User: Which surface of the putative L,D-transpeptidase YkuD from Bacillus subtilis does this 68-residue minibinder cover?

Target: MLTYQVKQGDTLNSIAADFRISTAALLQANPSLQAGLTAGQSIVIPGLPDPYTIPYHIAVSIGAKTLTLSLNNRVMKTYPIAVGKILTQTPTGEFYIINRQRNPGGPFGAYWLSLSKQHYGIHGTNNPASIGKAVSKGCIRMHNKDVIELASIVPNGTRVTINR

Starting binder: MRTIEIEILGSNIAAARYADDDDYYAIDLTPEDQRLDDEALARKIVRVFKELAGDDDDDDEVEFTRRR

This is the structural model for those sequences.
Amino acid sequence: MLTYQVKQGDTLNSIAADFRISTAALLQANPSLQAGLTAGQSIVIPGLPDPYTIPYHIAVSIGAKTLTLSLNNRVMKTYPIAVGKILTQTPTGEFYIINRQRNPGGPFGAYWLSLSKQHYGIHGTNNPASIGKAVSKGCIRMHNKDVIELASIVPNGTRVTINR
Amino acid sequence: MRTIEIEILGSNIAAARYADDDDYYAIDLTPEDQRLDDEALARKIVRVFKELAGDDDDDDEVEFTRRR
């Protein structure tokens, strides 16, 4: 199961929201949290595999506007993406793909992949001219063919690193 | 007065924007949200949208759609 290291500023509610699980489920998987939450503590996220059993890694460069897929630390593919505007920047850090929805449609296009950050994901688009630009409200936008391919390759639990 | 457009895009995601904006915020839906009627769900989504957009509470109109 996925193990998450608690960071400064995390709360039980923020962690549950980011992983789209209830606080009750989080407490049931981690009874020690009844005593409180401490930065540096490792907790179990139910319903997700151990990311270290997954040989894929996704690296996002906000500055380059690219998403790079690696298998066993070797680059397989690099995709162009759209990222957030200056005032609604794409969050940086270490995340995971935690769930998905095929064909959401509209502005999210052919696929939605939730990141372990509430209200953020990697998704398709109905505006392909936006790819390569810093124009979104923070989500990572891909061409529909690219997000379909990415979703077909990587499972939930895949690590996503987002850097400037 | 501005209009907020809300689209329910499946069981776990909605899109929201001001009608005159060129892009959307993504808003997560929970299983509990799926139990709400449309009015209650729209009120919740507007609250989240206002927090994400950094706007004060005001008298905006809401257009709510379930996309098919």
């Amino acid at each position: 199961m996925l193990t998450y290291q608690v960071k400064q500023g995390d709360t039980l509610n923020s962690i549950a929201a980011d992983f789209r699980i209830s606080t009750a489920a989080l407490l049931q998987a981690n009874p020690s949290l009844q005593a409180g939450l401490t930065a540096g503590q490792s907790i179990v996220i139910p319903g997700l595999p151990d990311p270290y059993t997954i040989p894929y890694h996704i690296a996002v460069s906000i500055g380059a506007k690219t998403l790079t897929l690696s298998l066993n630390n070797r680059v397989m593919k690099t995709y162009p993406i759209a990222v957030g505007k200056i005032l609604t920047q794409t969050p940086t850090g270490e995340f995971y793909i935690i769930n998905r929805q095929r064909n959401p449609g509209g502005p999210f296009g052919a696929y939605w992949l939730s990141l372990s950050k509430q209200h953020y994901g990697i998704h398709g688009t109905n505006n392909p001219a936006s790819i390569g630009k810093a124009v979104s409200k923070g989500c990572i936008r891909m061409h529909n063919k690219d997000v379909i391919e990415l979703a077909s390759i990587v499972p939930n639990g895949t690590r996503v690193t987002i850097n400037r | 007065m501005r209009t907020i457009e809300i689209e329910i895009l499946g069981s776990n995601i909605a899109a929201a924007r001001y009608a005159d904006d060129d892009d959307y915020y993504a808003i997560d839906l929970t299983p509990e949200d799926q139990r709400l009627d449309d009015e209650a769900l729209a009120r919740k989504i507007v609250r989240v949208f206002k927090e994400l957009a950094g706007d004060d509470d005001d008298d905006d109109e809401v257009e709510f759609t379930r996309r098919r």

Reply: It covers an aromatic patch formed by the target's Phe108 and Trp112, the loop from Pro104 to Pro107, and polar residues including Arg20, Gln101, His119 and Lys137. All structures and binding effects here come from computer modelling, not measurement. Each trial makes replacements in the binder and is compared with the parent, the best design so far.

User: Trial 1 combines Leu9Arg, Ile13Val, Arg43Glu and Arg67Val. What happens?

Reply: Leu9 touches target Pro104, Pro107 and Phe108, Ile13 the aromatic patch, and Arg67 target Gly105; Arg43 has no lasting contact. The set is predicted to be tolerated, and without a gain the parent stays. Arg9 hydrogen-bonds to the target's Pro104 backbone, Val13 keeps the patch, and Val67 loses contact.

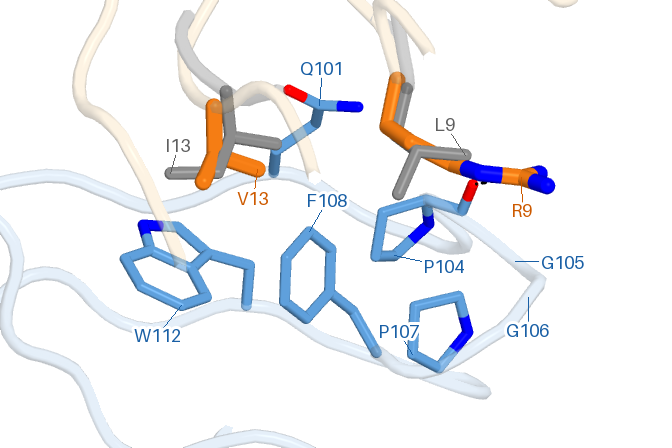
Leu9Arg and Ile13Val near target Pro104, Phe108 and Trp112, with old side chains gray, new ones orange and target residues blue. Throughout, dashed lines are the polar contacts of just the one model drawn; only those that persist from model to model count as bonds in the text.

User: What about Tyr24Phe, Asp28Thr, Arg67Val and Arg68Asn?

Reply: Tyr24 touches target Pro107, Asp28 forms a salt bridge with target Arg20 and hydrogen bonds with His119, Arg67 meets target Gly105, and Arg68 is free. The predicted effect is neutral. Phe24 keeps its contact, while Thr28 hydrogen-bonds to both old partners and reaches target Trp112, perhaps offsetting the lost salt bridge.

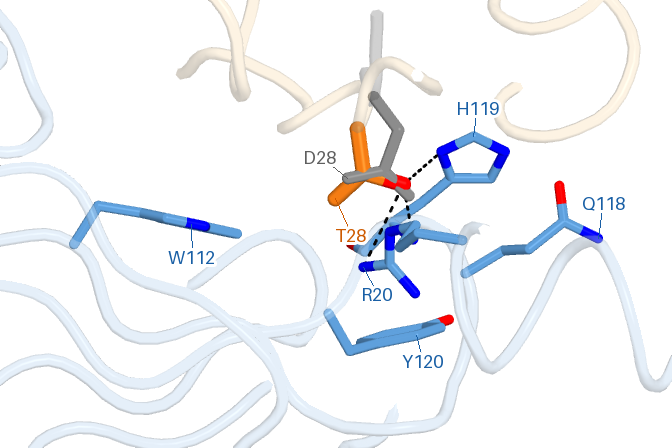
Asp28Thr beside target Arg20, Trp112 and His119.

User: And Ile13His with Asp28Leu?

Reply: Ile13 rests on the aromatic patch, and Asp28 links target Arg20 and His119. The pair is predicted to be severely damaging. His13 hydrogen-bonds to target Gln101 and Trp112, while binder Leu9 loses its backbone bond to Gln101. Leu28 gives up the salt bridge and one His119 bond. Either replacement could be responsible.

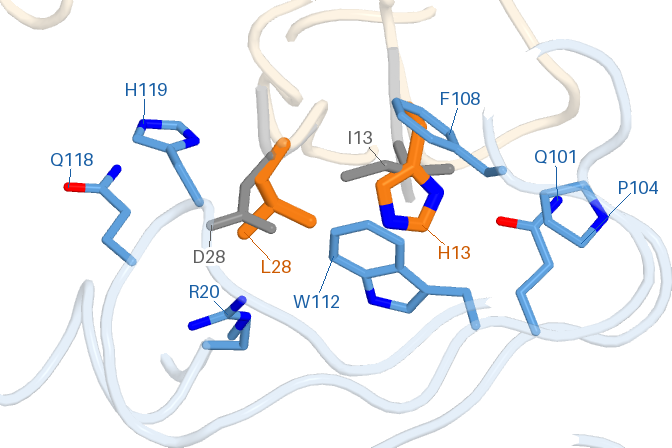
Ile13His and Asp28Leu among target Arg20, Gln101, Trp112 and His119.

User: How do Leu9Tyr and Ala26Thr fare?

Reply: Leu9 lies along the target's Pro104 loop, and Ala26 faces the aromatic patch. The predicted effect is negative. Tyr9 adds target Gly105 and Gly106, and Thr26 reaches target Cys139, so more contact need not mean a better fit.

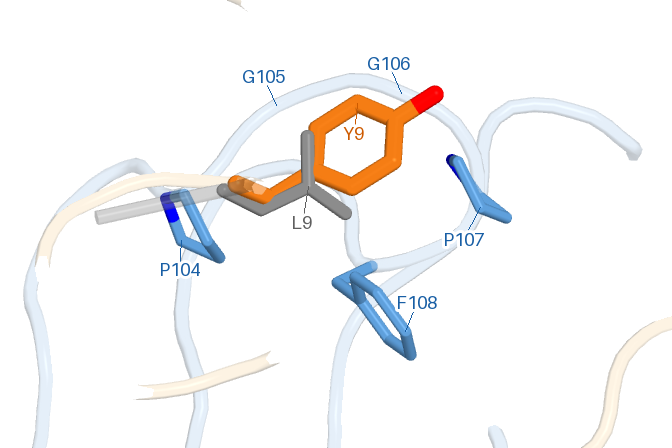
Leu9Tyr along target Pro104 to Phe108.

User: And Leu9Tyr alone?

Reply: Replacing that loop-facing leucine is predicted to be tolerated. Tyr9 spreads over the same glycines, which points to Ala26Thr as the previous trial's liability, possibly through crowding.

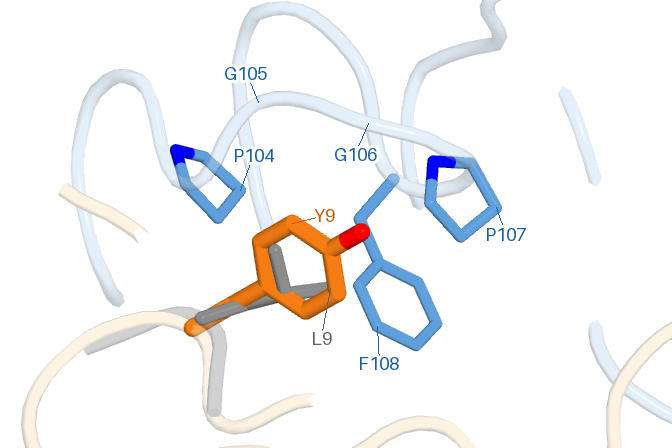
Leu9Tyr beside target Gly105, Gly106 and Pro107.

User: What do Leu9Arg and Ile13Val do by themselves?

Reply: The original residues cover the loop and the aromatic patch. This pair is predicted to be damaging. The new side chains make the same contacts as in trial 1, so those contacts do not explain the difference; Arg43Glu, Arg67Val or both may have compensated there.

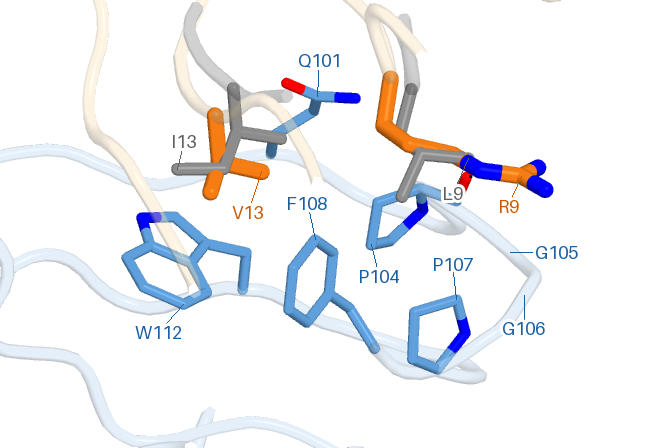
Leu9Arg and Ile13Val near target Pro104, Phe108 and Trp112.

User: What about Ala26Pro?

Reply: Ala26 sits in a strand, against target Phe108 and Trp112. Here the predicted effect is negative. Pro26 keeps both and adds target Cys139, while binder Leu9 slips off target Pro107. The rigid ring may disturb the local fit.

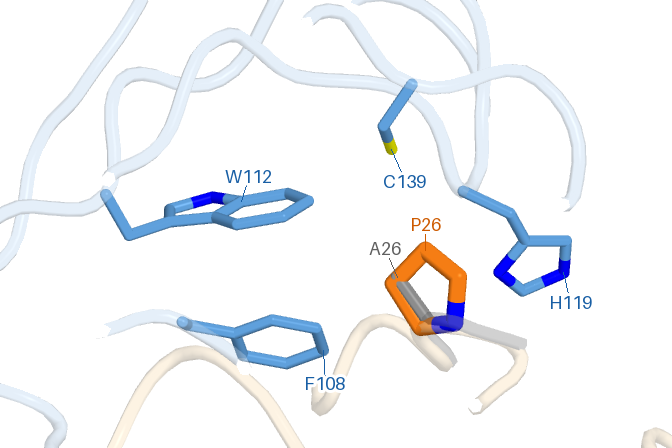
Ala26Pro facing target Phe108, Trp112 and Cys139.

User: And Ala26Tyr?

Reply: Exchanging that methyl group on the aromatic patch for a phenol-bearing side chain is predicted to be highly damaging. Tyr26 reaches target Cys139 and hydrogen-bonds to His123, but binder Leu9 loses target Gln101, Pro104 and Pro107. The bulk probably shifts the binder.

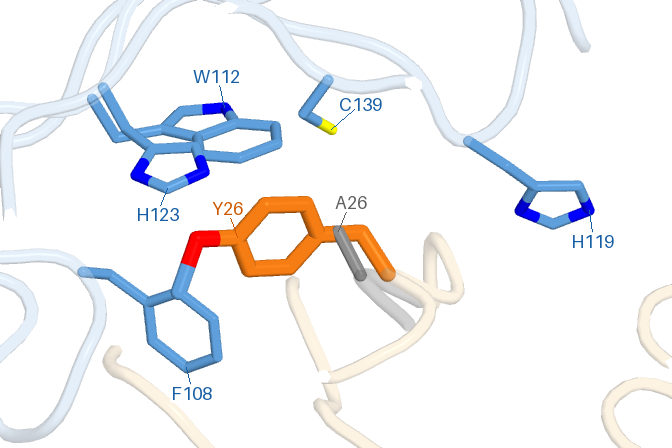
Ala26Tyr among target Phe108, Trp112, His123 and Cys139.

User: What does Asn12Leu do?

Reply: Asn12, in a binder loop, only grazes target Asn99, Arg100 and Gln101. The predicted effect is positive, and this design becomes the parent. Leu12 settles against all three and makes a backbone hydrogen bond to Gln101. Leucine likely suits the nonpolar stretches of these polar residues.

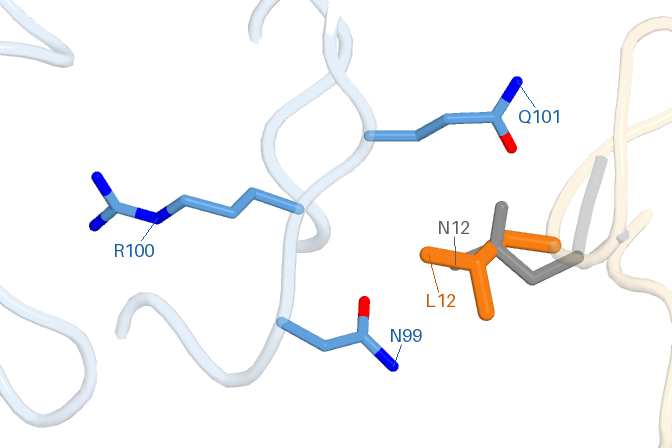
Asn12Leu beside target Asn99, Arg100 and Gln101.

User: How about Leu12Tyr with Val48His?

Reply: Leu12 holds that target strand, and Val48, in a binder helix, touches target His119. Together the replacements are predicted to be damaging. His48 retains its contact, whereas Tyr12 keeps only the backbone bond. Lost packing is a plausible cause, though neither replacement is isolated.

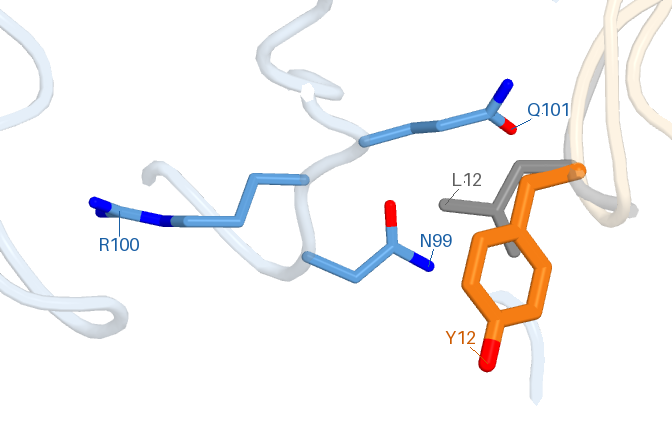
Leu12Tyr beside target Asn99, Arg100 and Gln101.

User: And Ile13Val with Asp28Thr?

Reply: Ile13 covers the aromatic patch, and Asp28 engages target Arg20 and His119. Essentially no change is predicted. Val13 still meets both rings, and Thr28 hydrogen-bonds to His119 while leaning on Arg20 and Trp112, apparently an even trade.

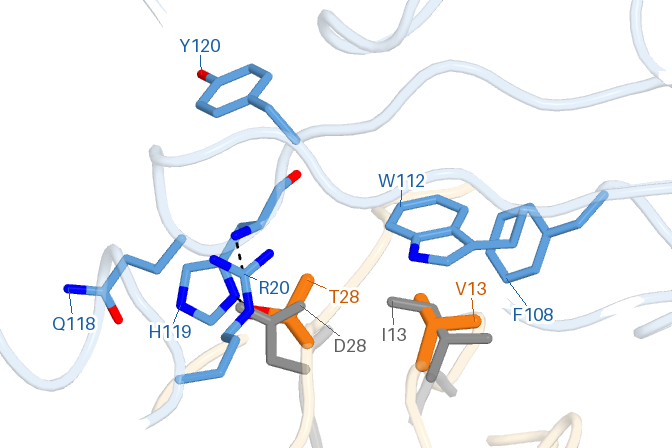
Asp28Thr and Ile13Val near target Arg20, Phe108, Trp112 and His119.

User: What does Ala26Pro do in this parent?

Reply: Ala26 still faces the aromatic patch. This time proline is predicted to be tolerated, without displacing the parent. Its contacts match the earlier trial's, including target Cys139, so its cost seems to depend on the surrounding design.

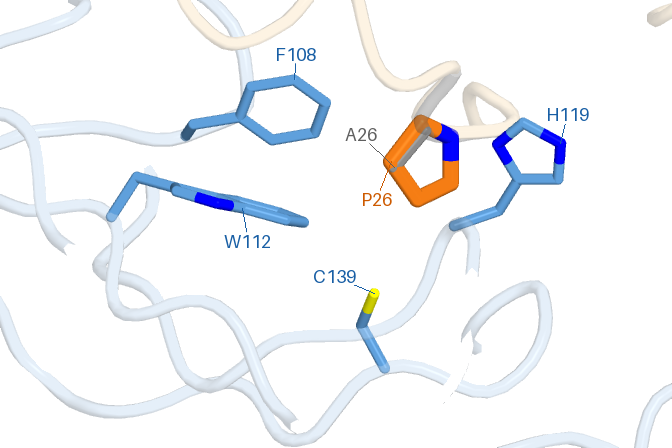
Ala26Pro near target Phe108, Trp112 and Cys139.

User: What about Leu9Tyr, Ser11Pro, Tyr24Phe and Asp28Thr?

Reply: Leu9 and Tyr24 touch the target's Pro104 loop, Ser11's backbone bonds to target Gln101, and Asp28 holds target Arg20 and His119. The predicted effect is slightly positive, so all four enter the parent. Tyr9 adds the loop glycines, Phe24 adds target Phe108, and Thr28 and Leu12 reach target Trp112, although Pro11 loses the hydrogen bond. Broader packing may help, but no single replacement can take the credit.

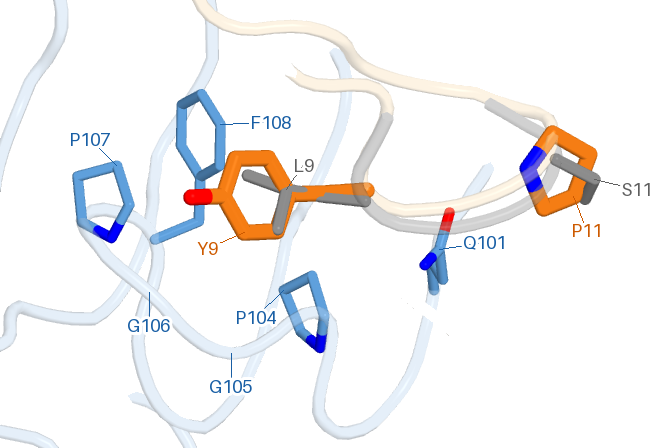
Leu9Tyr and Ser11Pro near target Gln101 and Pro104 to Phe108.

User: And Ile13Val with Thr65Ala?

Reply: Ile13 lies on the aromatic patch; Thr65 has no consistent target partner. The predicted effect is neutral, and the parent stays. Val13 again keeps both rings, suggesting that it can cover them adequately, and Ala65 stays out of contact.

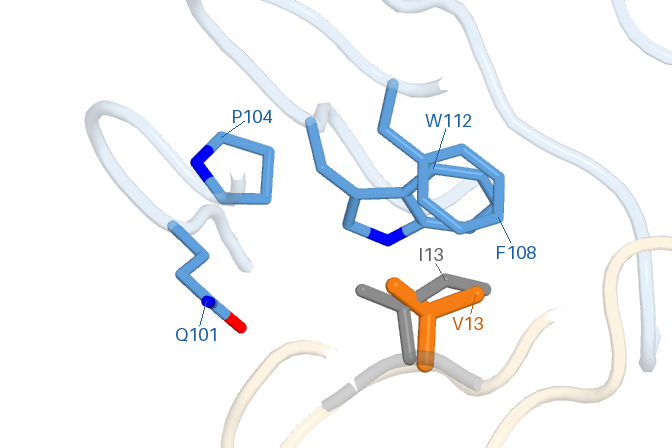
Ile13Val against target Phe108 and Trp112.

User: How do Thr30Leu and Arg68Asn fare?

Reply: Thr30, in a loop, just brushes target Ala17, and the terminal Arg68 holds nothing steadily. The pair is predicted to be slightly advantageous and is kept. Leu30 rests against target Ala17 and Arg20, and Asn68 hydrogen-bonds to the target's Pro104 backbone. The nonpolar packing, the new bond or both could account for the gain.

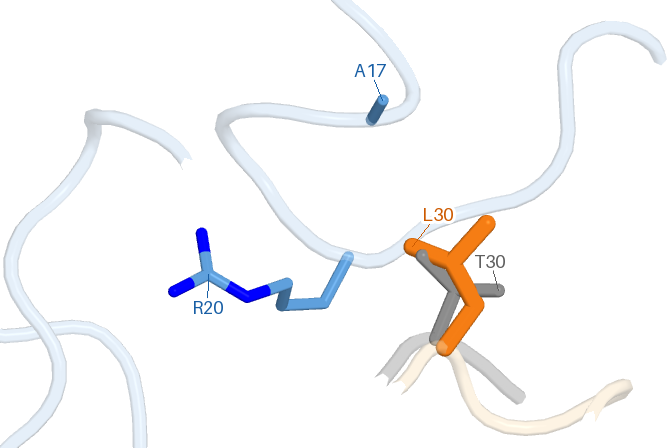
Thr30Leu beside target Ala17 and Arg20.

User: Which design is best overall?

Reply: The one carrying Leu9Tyr, Ser11Pro, Asn12Leu, Tyr24Phe, Asp28Thr, Thr30Leu and Arg68Asn. It is predicted to be far better than the start, with a confidently modelled interface.

Final binder: MRTIEIEIYGPLIAAARYADDDDFYAITLLPEDQRLDDEALARKIVRVFKELAGDDDDDDEVEFTRRN

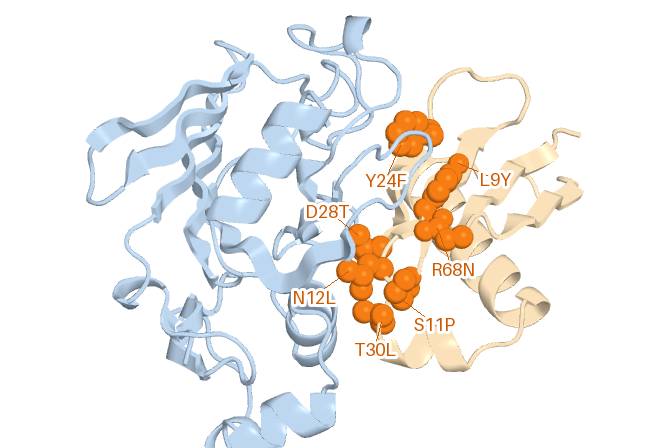
The final complex, with the target pale blue, the binder pale orange and side chains that differ from the start as orange spheres.

User: What does this target want from a binder?

Reply: The predictions favor nonpolar cover for target Phe108 and Trp112, supplied by binder Ile13, Ala15, Phe24 and a small Ala26. They also favor leucine at binder position 12 against target Asn99 to Gln101, the only gain traced to a single replacement. Binder positions 9 and 12 make backbone hydrogen bonds to target Gln101, with leucine or tyrosine at 9 covering the adjoining loop. Position 28 suits a short polar side chain, aspartate or threonine, between target Arg20 and His119, and leucine at 30 may usefully extend the interface.

The predictions disfavor enlarging position 26, especially to tyrosine; even proline is neutral at best. They also warn against Ile13His with Asp28Leu, Leu12Tyr with Val48His, and Leu9Arg with Ile13Val as a lone pair. New contacts seem most useful when the existing packing survives.